# Shaping a minibinder against a CdiA nuclease domain protein

The starting design is a 79-residue minibinder set against a largely helical face of its target, a tRNA nuclease CdiA C-terminal domain-containing protein from Tsukamurella.

Target sequence: MFHVHALQELRRRLLISGRVDERVGKPLDRRERTVVDTLVAEGRNVTVLARARTGDSTPDIAVDGRAAEIKSSTRGNARAFAFRVGEVWDRQGTGLVFVNADESAIDHADLVGAMQALVAHGDAAYIRVIGRRADIELGRWP

Starting design: MRASLKEIIDAKDALRREHADDFFVGFIIPLDLFRLFRKRGVPAPEVPDDDSDELDELFSDEGIANLIDRLREFAERNE

In silico complex, binder last:
């Protein structure tokens, strides 16, 4: 049985980089750039999306044509951060989240446990935690 | 025979109180409460997009109790 994840693995084995399209998107900050660079290096195609002027919650990127959000935190409140991740689906229409774990003051076990709980409860479809000390996929990429 | 808004709110408040030391309940219940605000058209507090003192305060015991009180007020007015 063939799965989307098998295609991603094949691309990585062949060392074929993806592409990034930033023509209409706003500039990414450093932590967002890290996530995008990681995805592109793994062979995914990323489009940087325009941000709403009013601060409305809109997806940051499209990854292989699917809207996704990038979240990070520099504070230590794991419960508050988990809430921010869990509401993405309701506010943006995407259950696909990339968490940049670098520079976070959140205890690593608490962060991972909270993301696992979000996926297990159906508050997110897919969360990937990316950082120098972590690269963990939770849930299923559609 | 479906539960009233008040019964739903009271059940959420009871679960929150019963599981006060449970780390995961501490963010799952607020998620459910905000969904209830949205589903019923009740004005909810603004949720900061980034980490902030305001976001941290929203998840204090007092902040969550305030969410419960606001939903109860709505339920009483619209019974």
């Amino acid at each position: 049985m063939f799965h989307v994840h098998a295609l991603q693995e094949l691309r990585r084995r062949l060392l074929i980089s993806g592409r990034v399209d930033e023509r209409v998107g706003k500039p990414l900050d450093r932590r967002e750039r890290t996530v995008v660079d990681t995805l592109v290096a793994e062979g995914r195609n990323v489009t940087v999306l325009a941000r709403a002027r009013t601060g409305d919650s809109t997806p940051d990127i499209a990854v292989d044509g699917r809207a996704a959000e990038i979240k990070s935190s520099t504070r230590g409140n794991a419960r508050a951060f988990a809430f921010r991740v869990g509401e993405v689906w309701d506010r943006q229409g995407t259950g696909l989240v990339f968490v940049n774990a670098d520079e976070s003051a959140i205890d690593h076990a608490d962060l991972v446990g909270a993301m696992q709980a979000l996926v297990a409860h159906g508050d997110a479809a897919y969360i990937r935690v990316i950082g120098r000390r972590a690269d963990i996929e939770l849930g299923r990429w559609p | 025979m479906r539960a009233s808004l008040k019964e739903i709110i009271d059940a959420k408040d009871a679960l929150r109180r019963e599981h006060a030391d449970d780390f995961f309940v501490g963010f799952i219940i607020p998620l459910d409460l905000f969904r209830l605000f949205r589903k019923r058209g009740v004005p909810a507090p603004e949720v900061p997009d980034d980490d902030s003192d305001e976001l941290d305060e929203l998840f204090s015991d007092e902040g969550i109790a305030n969410l419960i009180d606001r939903l109860r007020e709505f339920a009483e007015r619209n019974e």

The binder's second helix and the loop before it cover a hydrophobic patch that includes target F83, A114 and L118. Binder arginines meet target D90 and D123, while an acidic stretch of the binder faces target R75 and R84.

Every structure and binding effect here is computed by a predictive model, and none is measured. Each round mutates the parent, meaning the best design so far.

## Round 1

Problem: Binder F24, in a loop, rests on target G113, A114 and A117. Binder L31, in helix 2, meets target F83, G86 and E87. What do F24->M and L31->R do together?

Solution: Predicted binding is about the same, and the parent stays. M24 keeps only target A117. R31 still lies against target F83 and G86 and forms salt bridges with E87, D90 and D123, which may offset the lost packing.

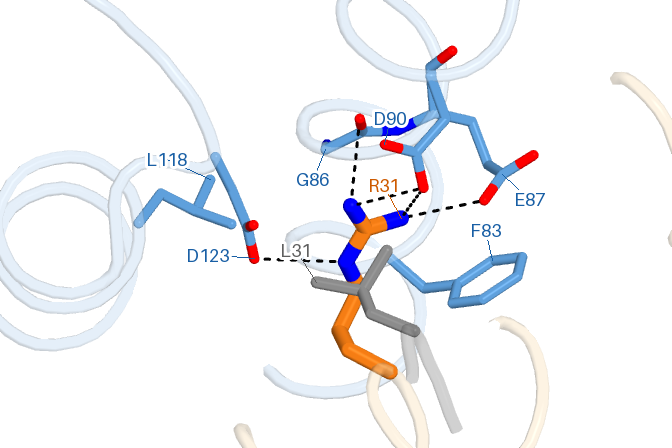
L31->R, with the old side chain gray, the new one orange and target residues, including F83, E87, D90 and D123, blue. Each close-up shows one of several predicted models, with close polar atoms joined by dashes; the description keeps to bonds found in a majority of the models.

## Round 2

Problem: Binder D53, in helix 3, forms a salt bridge with target R75. How does the longer acid of D53->E fare?

Solution: It comes out level in the prediction and is not kept. E53 only grazes target R75, and binder D51 loses its bridge to target R84. Neighboring acids may cover for these losses.

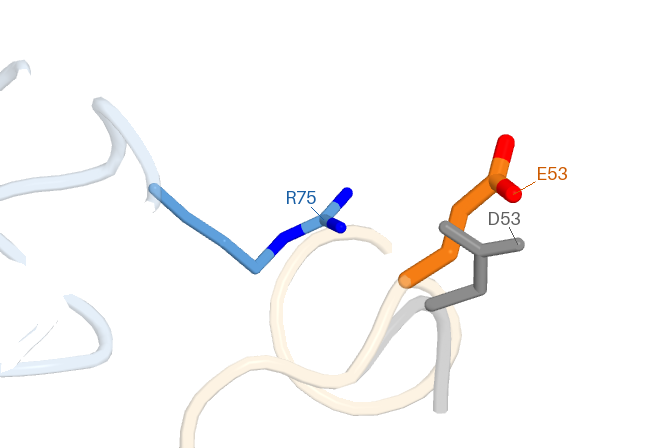
D53->E beside target R75.

## Round 3

Problem: Binder loop residue D49 has a backbone hydrogen bond with target R84. What follows from D49->E?

Solution: The model sees little difference, so the parent stands. E49 retains the bond and adds a salt bridge to target R91. Such a pair may be worth little when water competes for both charges.

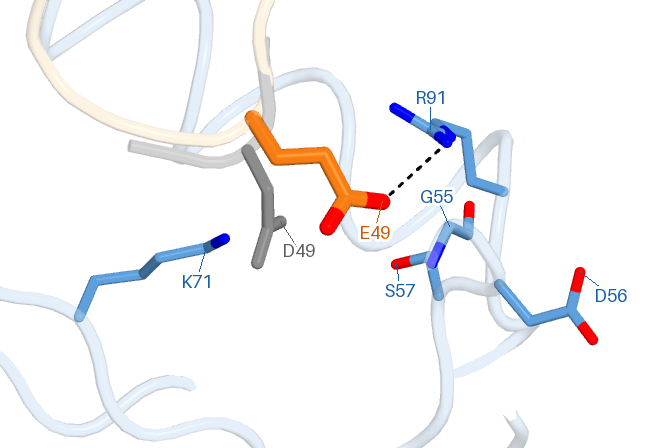
D49->E with target residues including K71 and R91.

## Round 4

Problem: In helix 2, binder R35 bridges target D90 and D123, while binder loop residue F59 lies against target A80 and F83. What happens with R35->V and F59->I?

Solution: The variant is predicted to bind far worse and is dropped. The model cannot place it reliably, so its contacts are unknown. Removing either the charge or the aromatic ring could be responsible.

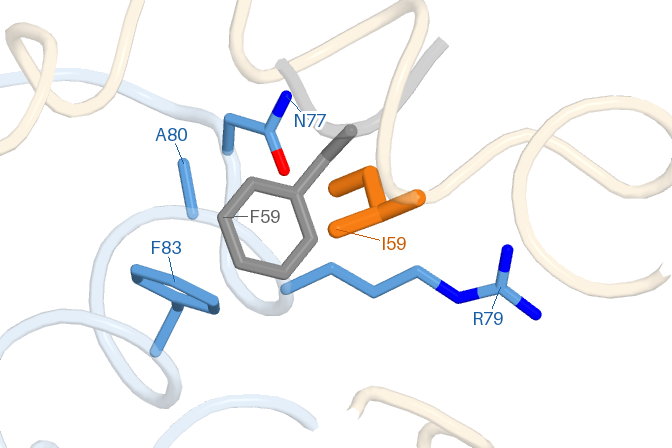
F59->I among target N77, R79, A80 and F83.

## Round 5

Problem: Binder loop residue F23 touches target A78, R79 and A114. Binder F27, in helix 2, touches target R79, A82, A114 and L118. What is the effect of F23->K with F27->V?

Solution: This is a predicted gain, and both mutations enter the parent. K23 pairs with target D110, and V27 keeps target A82, A114 and L118. Target R79 now meets binder G26, D61 and I64. Removing the rings may free that arginine for better partners, though neither mutation can be credited alone.

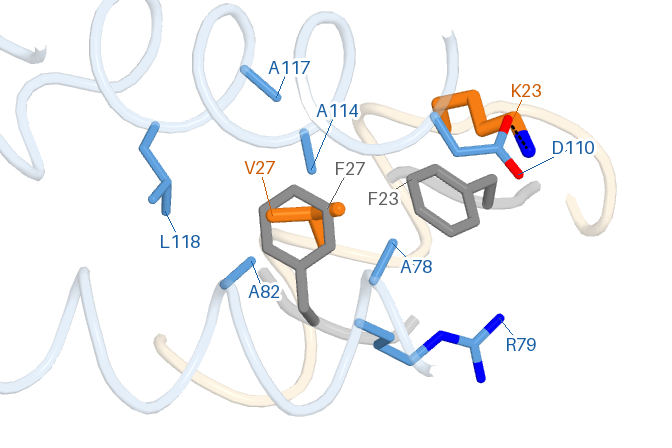
F27->V and F23->K near target R79, A82, D110, A114 and L118.

## Round 6

Problem: Binder I64, in helix 4, leans against target R79. How does I64->E compare?

Solution: It is predicted to improve binding and is carried forward. E64 forms a salt bridge with target R79, which probably suits the arginine better than a hydrocarbon neighbor does. The gain comes despite binder R16 now sitting near the same positive charge.

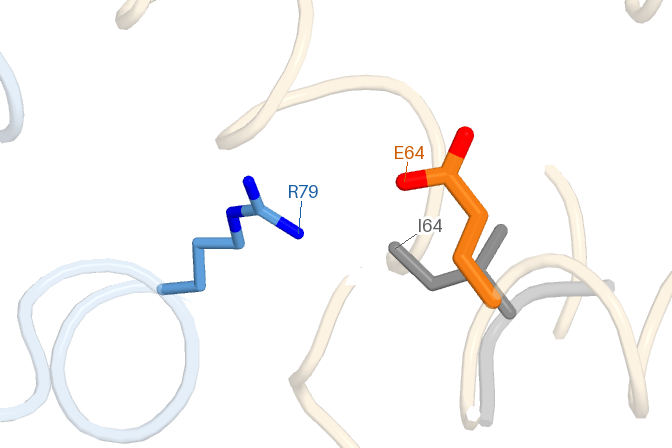
I64->E beside target R79.

## Round 7

Problem: Binder R16, in helix 1, lies near the like-charged target R79, and binder D32, in helix 2, brushes target H121. What do R16->Y and D32->A bring?

Solution: They bring a large predicted loss, and the parent stays. Neither new residue holds a consistent contact with the target. Elsewhere, binder F24 leaves target A117, and binder D56 loses a hydrogen bond to target N77. The contacts at the mutated sites do not explain so large a drop.

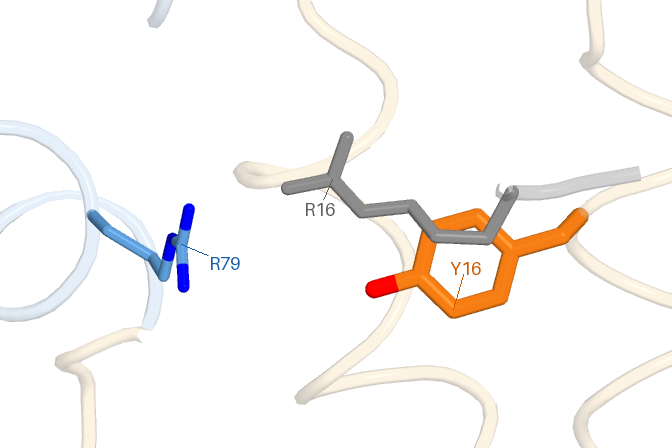
R16->Y with target R79.

## Round 8

Problem: Binder loop residue F24 now rests on target A117, and L31 of helix 2 on target F83 and G86. Where do F24->Y and L31->G leave the design?

Solution: It comes out behind in the prediction and is set aside. Y24 keeps target A117, but G31 hardly reaches target F83. Glycine removes packing and tends to loosen helices, making it a plausible cause, although it is not tested alone.

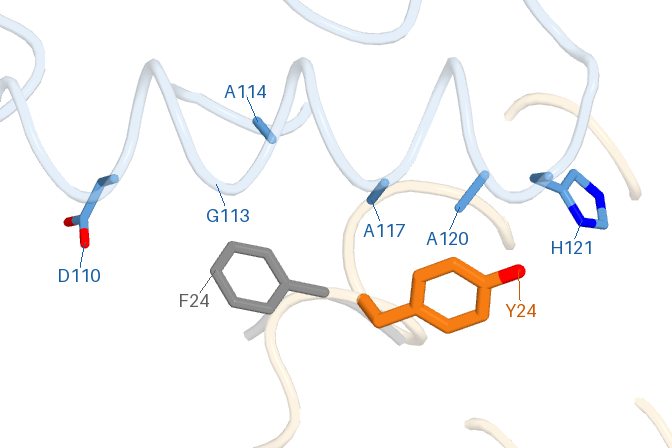
F24->Y near target G113, A114, A117 and H121.

## Round 9

Problem: Binder S52, in the acidic loop, makes only glancing contact with target R75. What does S52->W do?

Solution: The variant is far less likely to bind, by the model, so serine stays. No dependable bound arrangement emerges. Tryptophan may crowd or reshape the loop, but there are no contacts to confirm this.

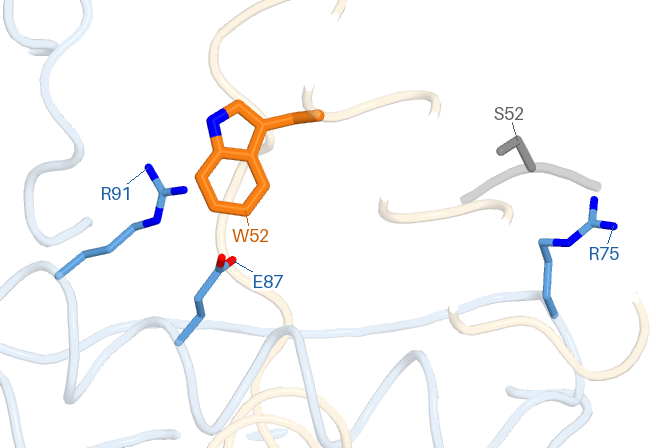
S52->W laid onto the parent's pose, with target R75, E87 and R91.

## Round 10

Problem: In helix 2, binder V27 contacts target A82 and A114, and binder F34 contacts target F83. How do V27->E and F34->I fare?

Solution: The pair is predicted to impair binding and is not kept. E27 lies against target A78, R79 and A114, and I34 still reaches target F83, but binder R38 loses its bridge to target D90. The cost may come from putting charge in a nonpolar patch, from losing the ring, or from both.

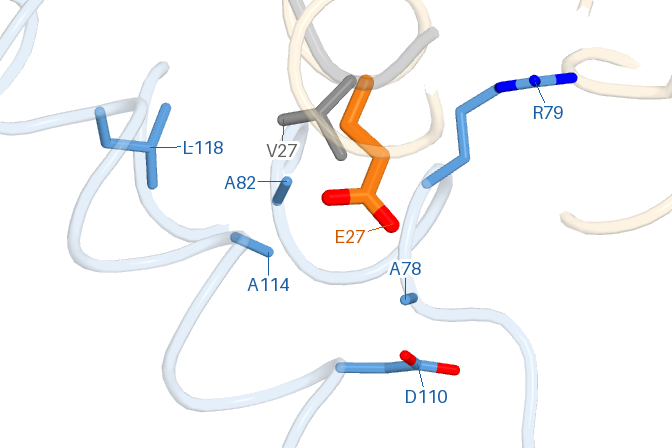
V27->E among target A78, R79, A82 and A114.

## Round 11

Problem: Binder R35 of helix 2 bridges target D90 and D123. Binder D56, in helix 3, bridges target R75 and hydrogen-bonds to target N77. What comes of R35->T with D56->N?

Solution: Predicted binding is far worse, and the parent stands. T35 finds no lasting partner. N56 keeps packing and a backbone hydrogen bond with target N77, but the salt bridges at both positions vanish. Their loss is the likely cause, in unknown shares.

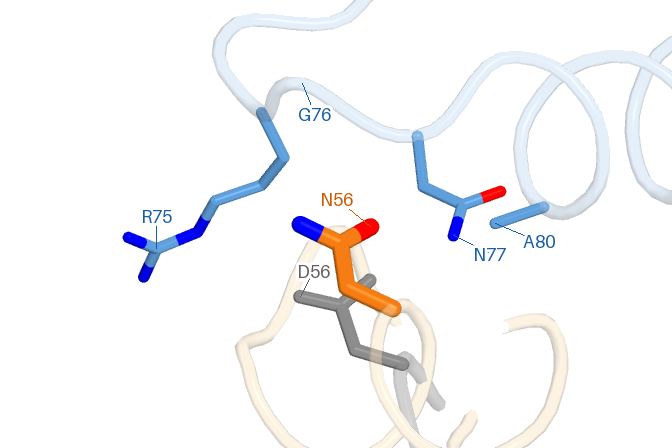
D56->N beside target R75, G76, N77 and A80.

## Round 12

Problem: Binder L31 of helix 2 sits against target F83 and G86, while D56 of helix 3 engages target R75 and N77. What about L31->F and D56->K?

Solution: The variant falls far behind in the prediction and is discarded. Its placement on the target is uncertain. Lysine could repel target R75, and phenylalanine could be too bulky for the leucine's place, but the effects cannot be separated.

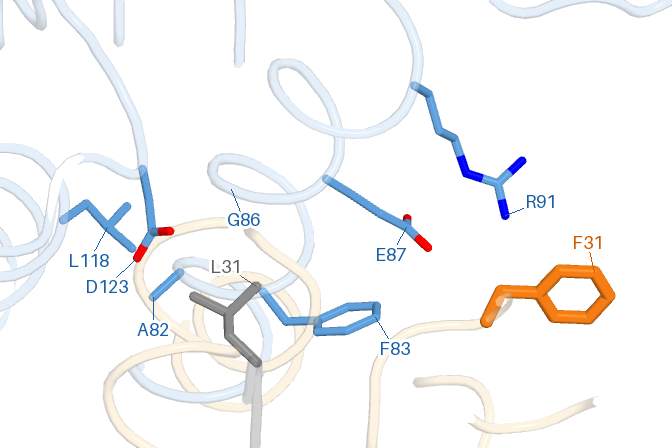
L31->F laid onto the parent's pose, near target F83, G86, E87 and D123.

## Round 13

Problem: Binder D61, in helix 4, forms a salt bridge with target R79. How does the design respond to D61->P?

Solution: The predicted loss is large, so aspartate stays. P61 scarcely meets target R79, and binder D56 and F59 each lose a hydrogen bond to target N77. Proline removes the charge and may also distort the neighboring backbone.

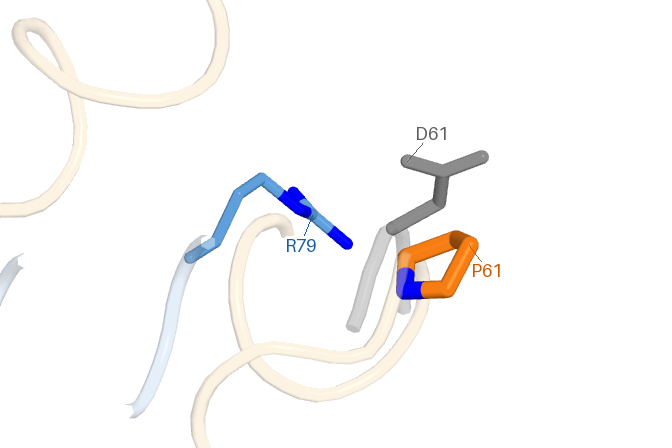
D61->P beside target R79.

## Round 14

Problem: Binder I28, in helix 2, nestles against target A117 and H121. What does I28->K change?

Solution: The design is predicted to bind worse, and the mutation is dropped. K28 keeps target H121 but loses A117. A branched hydrophobic side chain probably covers this patch better than a flexible, charged one.

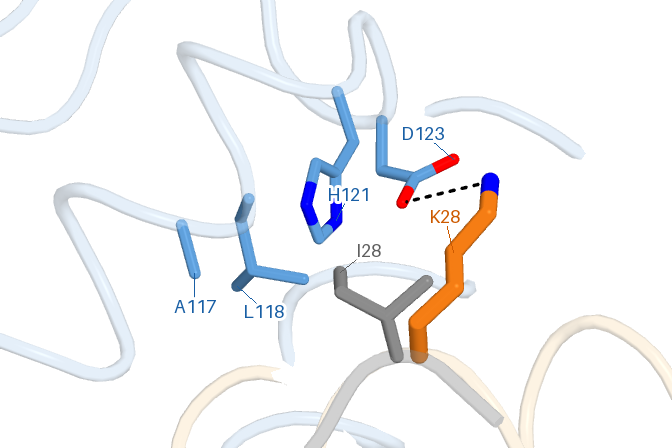
I28->K with target A117, L118, H121 and D123.

## Round 15

Problem: Binder R38, in helix 2, pairs with target D90. What is the result of R38->M?

Solution: Binding becomes less likely, by the model, and arginine stays. M38 has no persistent contact with the target. Methionine is long but uncharged, which suggests that the salt bridge is what matters here.

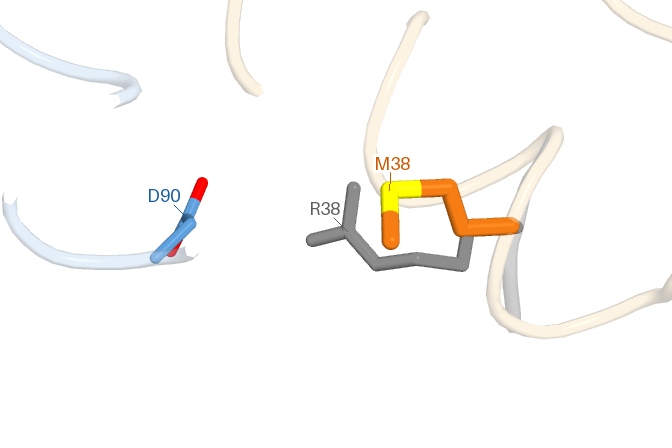
R38->M beside target D90.

## Round 16

Problem: Binder P30, in helix 2, has no regular contact with the target in the parent. What happens with P30->I?

Solution: The predicted gain is large, and the mutation is kept. I30 presses against target F83. Binder F24 shifts from target A117 toward A78, R79 and D110, and binder R16 no longer sits close to target R79. Added hydrophobic packing and a more regular helix without proline may both contribute.

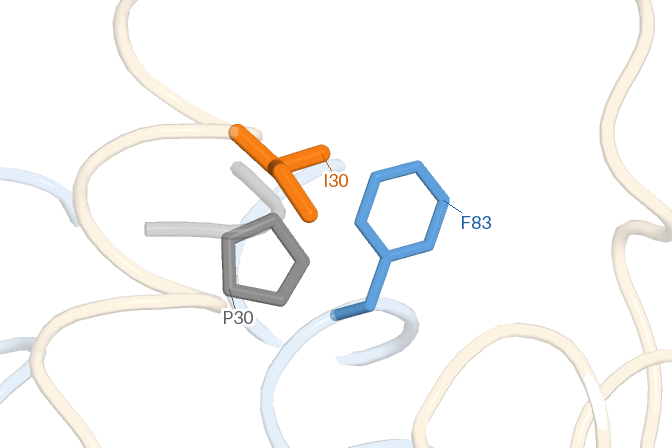
P30->I beside target F83.

## The final design

The best design overall carries F23->K, F27->V, P30->I and I64->E. It is predicted to bind far better than the start, and the model is confident of its interface.

Final sequence: MRASLKEIIDAKDALRREHADDKFVGVIIILDLFRLFRKRGVPAPEVPDDDSDELDELFSDEGEANLIDRLREFAERNE

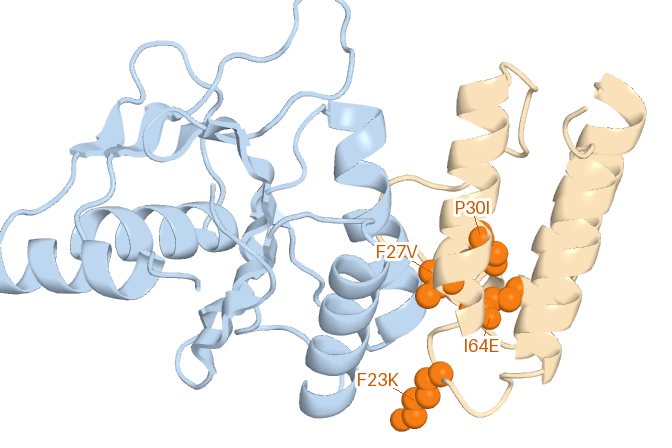
The whole final complex, with the target pale blue, the binder pale orange and side chains that differ from the start as orange spheres.

## What this target wants from a binder

The predictions favor a hydrophobic center around target F83, supplied by binder V27, I30, L31, F34, V47 and F59. Isoleucine in place of proline at position 30 has the clearest support. Binder F24 and I28 extend the nonpolar cover along the target helix bearing A114 and A117.

Around that center, they favor complementary charges. Target R79 takes acids at binder positions 61 and 64, and target D90 takes arginine at binder position 38, each supported by a single mutation. Binder R35 facing target D90 and D123, binder D56 facing target R75, and binder K23 facing target D110 fit the pattern, though their evidence comes from paired mutations. Not every salt bridge counts: adding one at binder position 49 or losing one at 53 leaves predicted binding about level.

On the binder, the predictions argue against tryptophan at 52, proline at 61, lysine at 28 and methionine at 38. Less directly, they discourage glycine at 31, an acid at 27, and removing the charges at 35 and 56.